Mutations at the interface between a nanobody and cgi121

The target was cgi121, a subunit of the EKC/KEOPS complex: MILPLFPETQVHVFVYENVSNCAAIHEQLISQNPIYDYAFLDAATILYKKQVYSAIIRALEDRRDEQMKTKTIHSEVILSLSPKTEISSAFRQFSMTKKSKNIVVVKIDSKLTEEEEFERLDKLVEGNRVEFSDEELQKLIDFKVLKKNYKLDPSTLENPLASILSSIALRGYS

The starting binder was a nanobody of 123 residues: DVQLVESGGGLVQAGGSLRLSCAASGFTFSSYAMYWGRQAPGKGREWVSGISWRGGSTAYASSVKGRFTISRDNAKNTLYLQMNNLKPEDTALYYCAAGLFPLSTDEADYDYWGQGTQVTVSS

Computed backbone of the complex, before any changes:
Amino acid sequence: MILPLFPETQVHVFVYENVSNCAAIHEQLISQNPIYDYAFLDAATILYKKQVYSAIIRALEDRRDEQMKTKTIHSEVILSLSPKTEISSAFRQFSMTKKSKNIVVVKIDSKLTEEEEFERLDKLVEGNRVEFSDEELQKLIDFKVLKKNYKLDPSTLENPLASILSSIALRGYS
Amino acid sequence: DVQLVESGGGLVQAGGSLRLSCAASGFTFSSYAMYWGRQAPGKGREWVSGISWRGGSTAYASSVKGRFTISRDNAKNTLYLQMNNLKPEDTALYYCAAGLFPLSTDEADYDYWGQGTQVTVSS
Repeated sequence: MILPLFPETQVHVFVYENVSNCAAIHEQLISQNPIYDYAFLDAATILYKKQVYSAIIRALEDRRDEQMKTKTIHSEVILSLSPKTEISSAFRQFSMTKKSKNIVVVKIDSKLTEEEEFERLDKLVEGNRVEFSDEELQKLIDFKVLKKNYKLDPSTLENPLASILSSIALRGYS
Repeated sequence: DVQLVESGGGLVQAGGSLRLSCAASGFTFSSYAMYWGRQAPGKGREWVSGISWRGGSTAYASSVKGRFTISRDNAKNTLYLQMNNLKPEDTALYYCAAGLFPLSTDEADYDYWGQGTQVTVSS
């Protein structure tokens, strides 16, 4: 996918359910294996496509403006999902862990088509690919986790999109 | 009671300039991407320009790129469109819009719209 603001930047997003090897993937991320250069998110924290794309857009703006706080664009996406500025909190709240069962995987600056990137990723992830859609994300979300991560109250839980997108936009500027 | 109120429209000769303003109230302006659209008589709506939350990123329709400049002042809750080298085909009702999702050209992503201000460019 090409974002209108970043016409030279190709982005792919994949969703996997029932992933059996998150512990192995996590070890490769800690080892900084370049084959695993993606953002691996816990799907329990992601409710909307727009949530992911807003974080991607913020990370890309911060890279362009030389305001990145993390070492890679993929780690910057993880930070950009958070309403808080603390890097370690963002990773605890949004990153895939050894115990994750469902994941959202982001590739930024891809030189491959979506299907070519999928073929590479599918060798790394032992799970079932599902569509990146709000319908599939709603099946995988943990609303208790979402509420905690974005400090949602009962009124915002009926339509959390506005609160989530505002949190991503305002982090560090409110 | 969200309001977007456009101003600065009017009659201008071809080659001239105009600056539009859009005053926003009733929502947290700095959490919204902002947009200008236009509608010529008897035609559908056309996306013109968009600007990110803090103004760092902008996008333009090819028909206005290089002539129009979008900007925002979050302290004043105001969106602007500087229009230079105006052409008769720029004649339209210009309206602002707000969306929480940044920089979409899809009207389905917009949350609020203004009523518009008329711009008429004579030959």

Residues are numbered sequentially along each chain, without an antibody numbering scheme. All structures and binding outcomes were computed, and none was measured in an assay.

The site was mostly helical. One stretch of the target ran from K50, Y53 and I57 to a charged cluster of R58, E61, D62, R64 and D65. Another offered a largely nonpolar surface of A162, L165, S166, A169 and L170, and a loop added P4 and L5. The binder met the charged cluster with CDR2 and much of the nonpolar surface with CDR1 and CDR3. Each mutant was made from the best design so far, called the parent.

The first mutant was F101W+L103Y, in CDR3. Binder F101 had rested against target K50 and Y53, and L103 against target L5. The predicted effect on binding, judged against the parent, was a large reduction. The binder could no longer be placed reliably on the target, so no new contacts could be read. The larger rings may have crowded the interface, though neither was tested alone.

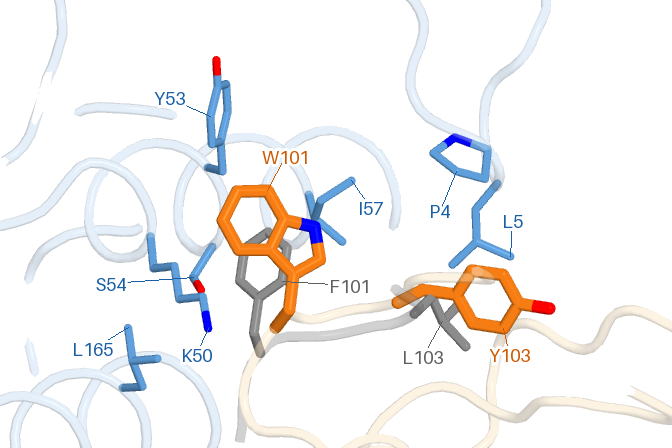
F101W+L103Y near target P4, L5, K50 and Y53, with old side chains in gray, new ones in orange and target residues in blue. Here and below, any dashes link polar atoms that lie close in one sampled model; the text goes by what most predictions agree on, which may be fewer bonds.

L103Y+T105P again replaced the leucine lying on target L5, along with a CDR3 threonine that had no lasting contact. The computed outcome, with the parent as the point of comparison, was a loss. Y103 covered target P4 as well as L5, while P105 stayed clear. The contacts did not explain the loss, although proline may have restricted the loop's backbone.

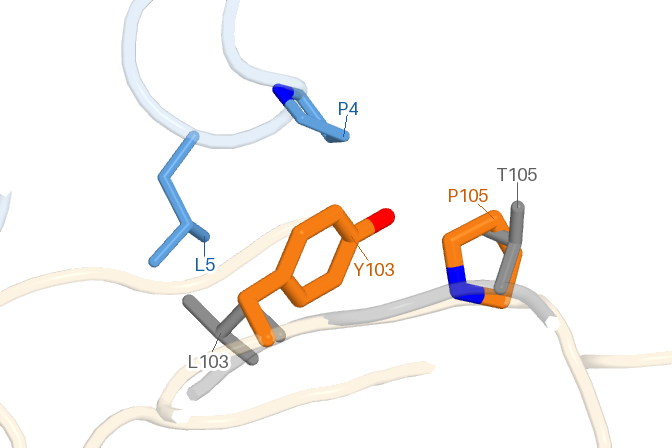
L103Y+T105P with target P4 and L5.

S31A+G56S+L103Y spanned all three loops. In CDR1, S31 had touched target S166 and L170; in CDR2, the G56 backbone had hydrogen-bonded to target R64; and L103 had met target L5. Taken as a whole, this mutant was predicted to bind more tightly, and it became the parent. A31 kept the L170 contact, Y103 reached P4 and L5, and S56 added hydrogen bonds to target R64 and D65. Binder R54 also formed a salt bridge with target E61. The new polar bonds were a plausible cause, but no mutation was isolated.

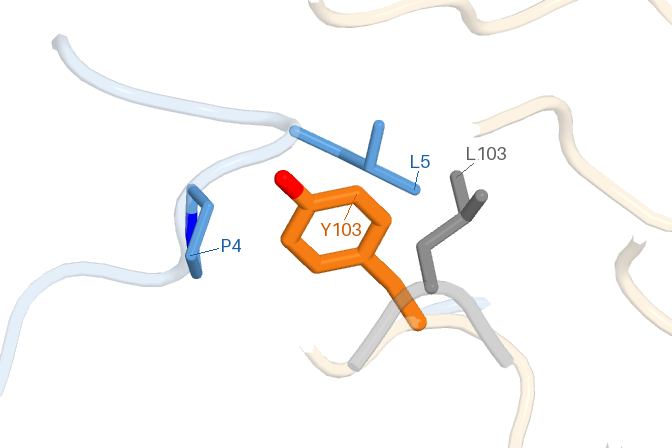
L103Y with target P4 and L5.

S52T+G55S+A59L lay within CDR2, where S52 had hydrogen-bonded to target E61, G55 had no regular partner and A59 had grazed target L5. With these mutations made, predicted binding stayed about where it was, and the parent was kept. T52 retained the bond and packed against E61 and L5, L59 reached P4 and L5, and S55 remained free. Binder R54 lost its hydrogen bond to the backbone of target A169, perhaps offsetting the added packing.

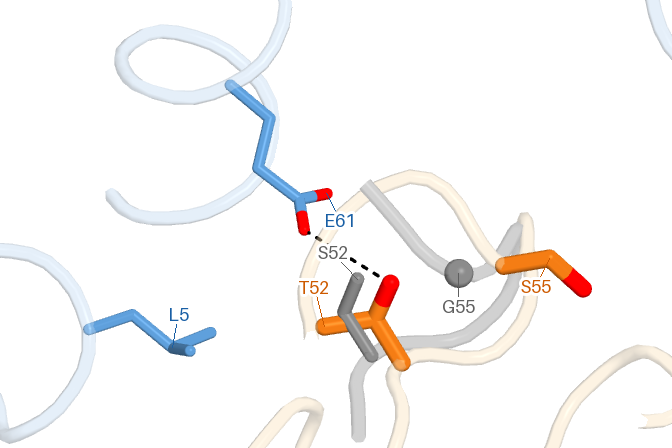
S52T+G55S with target L5 and E61.

A59I alone enlarged the alanine at the edge of target L5. The binder's modelled hold was essentially unchanged, and the mutation was not kept. I59 settled against L5 and binder Y103 gained a hydrogen bond to target E61, but other contacts lapsed, including the salt bridge from binder R54. The interface seemed to have traded one set of contacts for another.

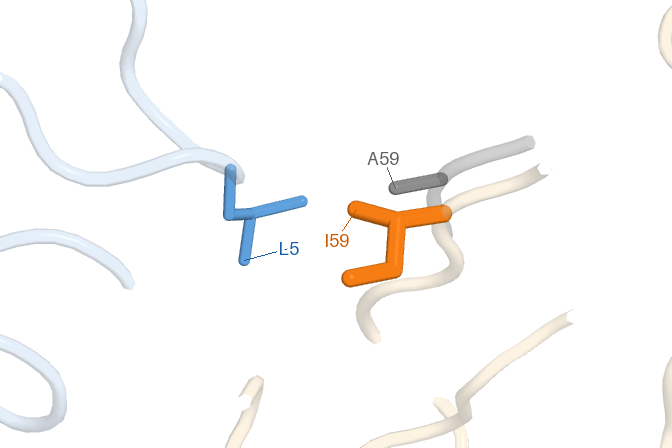
A59I with target L5.

A31S+S56G+S104D restored two starting residues and put an acid in CDR3. A31 had touched target L170, S56 had bonded to target R64 and D65, and S104 had no stable contact. In the prediction, this was a large regression from the parent. S31 hydrogen-bonded to target S166, but G56 kept only its backbone bond, and binder D109 lost its salt bridge with target K50. Those lost polar contacts probably mattered, and the new charge may have disturbed CDR3.

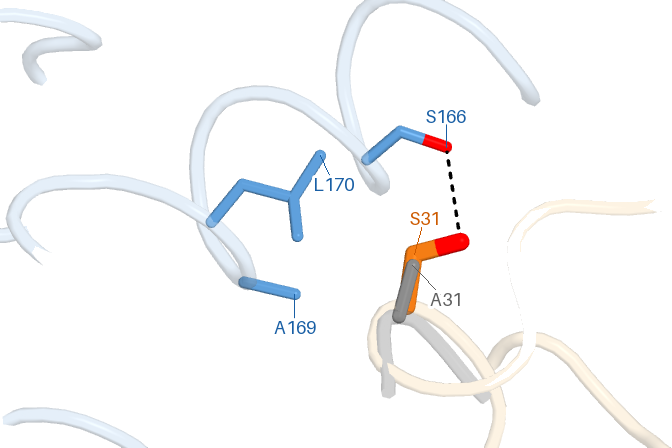
A31S with target S166, A169 and L170.

A31S+S56G+A59L paired the same reversions, beside target L170, R64 and D65, with replacement of the alanine that skimmed target L5. The effect on computed binding was a large reduction. L59 packed against P4 and L5, but the side-chain bonds at position 56 vanished, as did the links from binder S52 and R54 to target E61. Since A59L had appeared in a neutral mutant, the shared reversions were the likelier cause of both large losses.

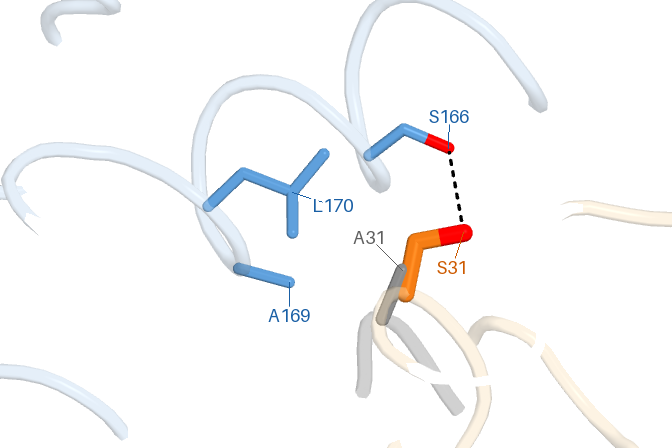
A31S beside target S166, A169 and L170.

S56R+A59L+Y103F changed the serine bonded to target R64 and D65, the alanine near target L5, and the tyrosine on target P4 and L5. The predicted outcome relative to the parent was a large gain, and all three mutations were carried forward. R56 kept the backbone bond to R64, formed salt bridges with target D62 and D65, and hydrogen-bonded to target Q67 and the E61 backbone. L59 touched P4, and F103 packed as the tyrosine had. Arginine's long, positive side chain appeared to suit the acidic patch despite the nearby charge of target R64, though its share of the gain was not isolated.

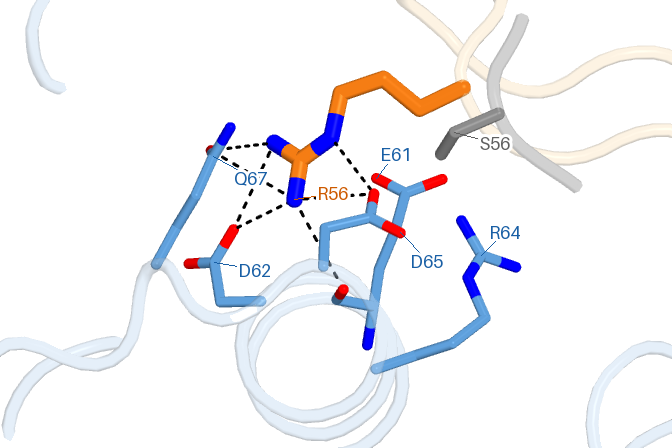
S56R with target E61, D62, R64, D65 and Q67.

A31S+R56G+L59A returned three positions to their starting residues. A31 had lain on target L170, R56 among the target's acids and L59 on target P4. This mutant was expected to bind far less tightly than the parent. S31 touched target S166 and L170, A59 only brushed L5, and G56 offered just its backbone bond to R64. Loss of the arginine's network was the simplest explanation, although the other reversions may have contributed.

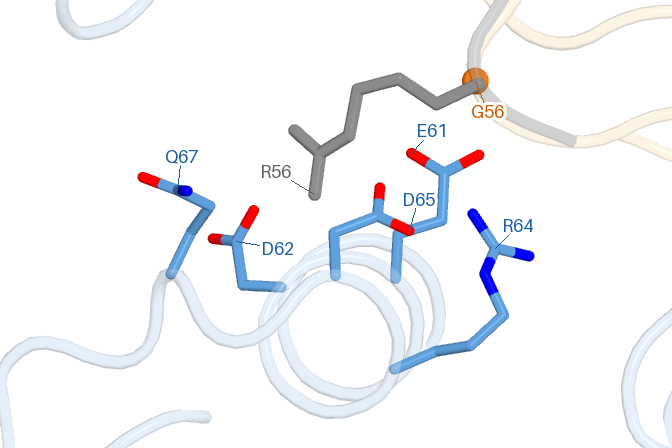
R56G with target E61, D62, R64, D65 and Q67.

S52T+L100I+E107F altered the serine bonded to target E61, a CDR3 leucine on target A162 and L165, and a CDR3 glutamate without a steady partner. When these mutations were made, predicted binding went up, and the mutant became the parent. T52 preserved the hydrogen bond, and F107 stayed off the target. I100 kept the leucine's contacts and added target S166, which binder A31 now touched too. Isoleucine, branched closer to the backbone, may have fitted this helix better.

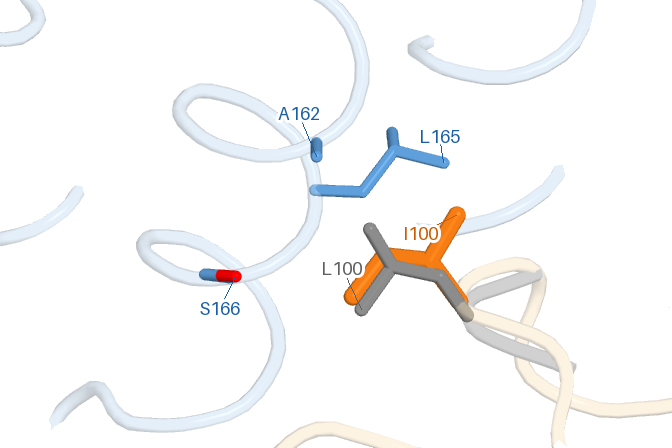
L100I with target A162, L165 and S166.

In S57T+A108S, the CDR2 serine had touched target L5 and hydrogen-bonded to target E61 and R64, while A108 in CDR3 had no lasting contact. The modelled hold loosened slightly. T57 kept the side-chain bonds but lost a backbone bond to E61, and binder T105 left target P4. S108 made no steady contact. Threonine's extra methyl group may have nudged a closely fitted backbone.

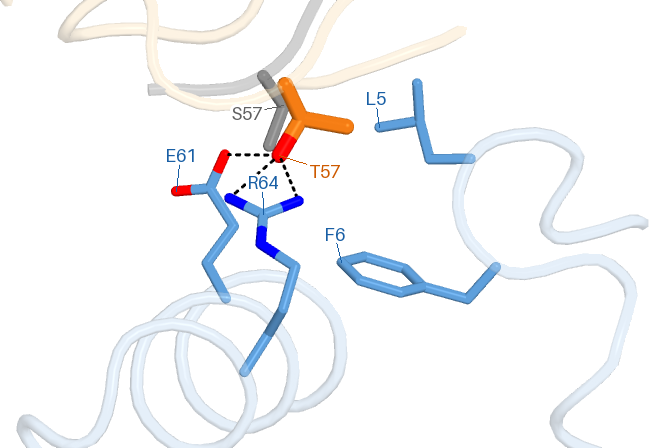
S57T with target L5, F6, E61 and R64.

S30N+S104T+A108S changed a CDR1 serine that grazed target L170 and two CDR3 residues without regular partners. The calculation showed no real change from the parent, which was retained. N30 only brushed target L170 and Y173, and the other two remained unengaged. These positions were probably too peripheral for such mild changes to matter.

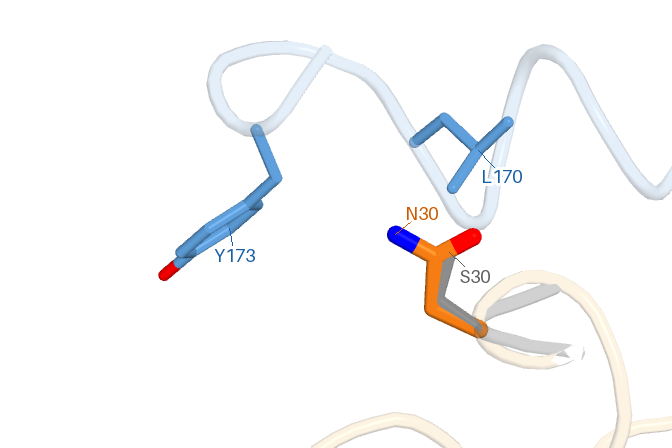
S30N with target L170 and Y173.

R56Y+S57N replaced the arginine paired with target D62 and D65 and the serine bonded to target E61 and R64. Judged against the parent, the predicted effect was a reduction in binding. N57 still bonded to E61 and R64, but Y56 merely leaned on D65. Binder R54 gained salt bridges with target E61 and D62 and a hydrogen bond to target Y173, while releasing the A169 backbone. That rearrangement may have made up for only part of the lost charge pairing.

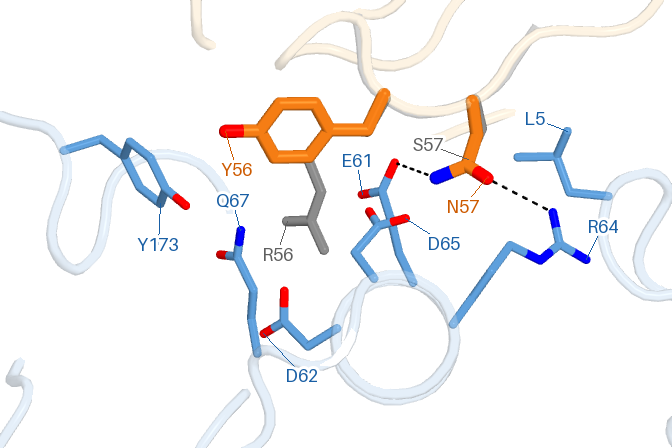
R56Y+S57N with target L5, E61, D62, R64, D65, Q67 and Y173.

I100L+A108S+D111E changed the isoleucine on target A162, L165 and S166, together with two CDR3 residues that had no stable contact. Compared with the parent, the computed outcome was a slight loss. L100 held A162 and L165 but no longer reached S166, and S108 and E111 found no partners. This fitted a modest preference for isoleucine, without excluding indirect effects of the other mutations.

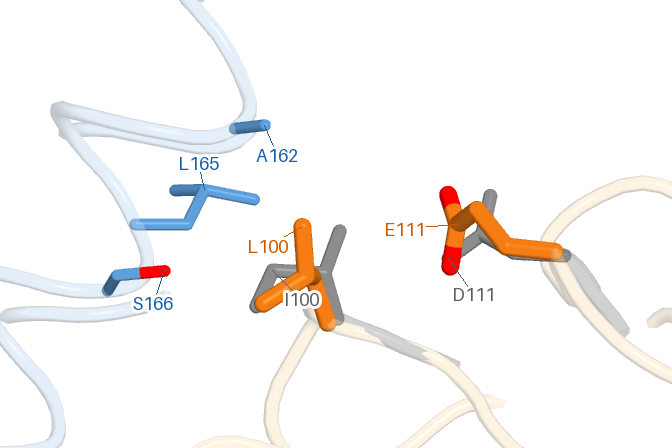
I100L+D111E with target A162, L165 and S166.

F103V put a small branched side chain in place of the ring on target P4 and L5. Taken alone, this mutation was predicted to leave binding about as tight as the parent's, and it was not adopted. V103 kept only L5, while binder W53 gained contact with target I57 and binder S57 with target E61. The ring therefore seemed dispensable, perhaps because packing elsewhere compensated.

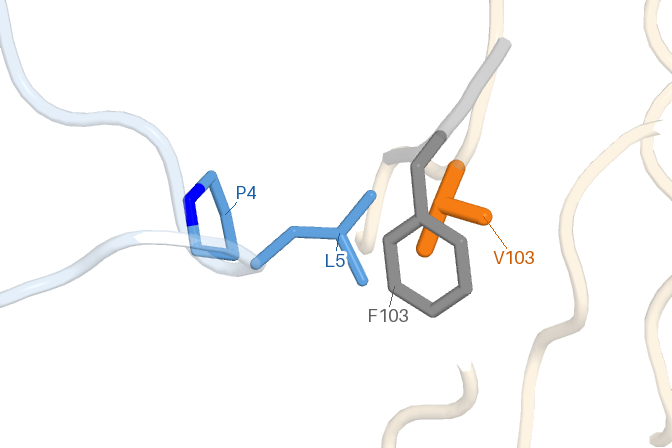
F103V with target P4 and L5.

The best design overall carried S31A+S52T+G56R+A59L+L100I+L103F+E107F relative to the start. Its interface was modelled with confidence, and its predicted binding was far better than that of the starting nanobody.

Its sequence was: DVQLVESGGGLVQAGGSLRLSCAASGFTFSAYAMYWGRQAPGKGREWVSGITWRGRSTLYASSVKGRFTISRDNAKNTLYLQMNNLKPEDTALYYCAAGIFPFSTDFADYDYWGQGTQVTVSS

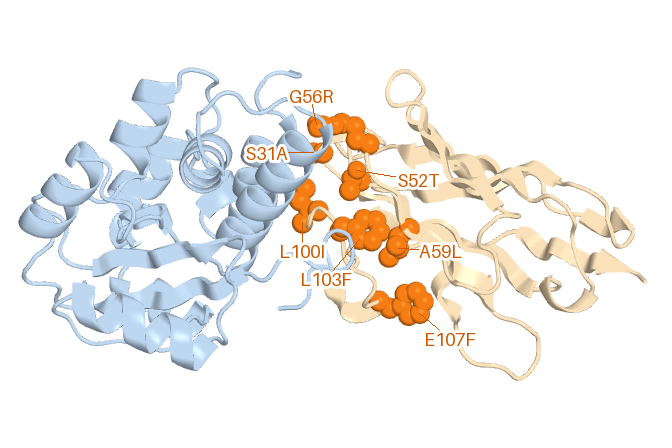
The whole final complex, with the target in pale blue, the binder in pale orange and side chains that differ from the start as orange spheres.

The predictions favored a binder whose CDR2 engaged the target's charged cluster. They preferred arginine at binder position 56, reaching target D62 and D65, supported by small hydroxyl side chains at 52 and 57 that bonded to target E61. On the nonpolar surfaces they favored designs with alanine at 31 and, modestly, isoleucine at 100, while phenylalanine and valine served about equally at 103. Binder W53, R54, P102 and D109 also carried the interface but were never varied, and F101 lay against target M1, K50, Y53 and I57.

The predictions disfavored glycine at binder position 56 combined with serine at 31, as well as the pairs F101W+L103Y, L103Y+T105P and R56Y+S57N. Extra bulk at 59 alone and mild changes at the rim brought no computed benefit. What this target appeared to reward was positive charge and hydrogen bonding at its acidic patch, with well-fitted nonpolar side chains alongside.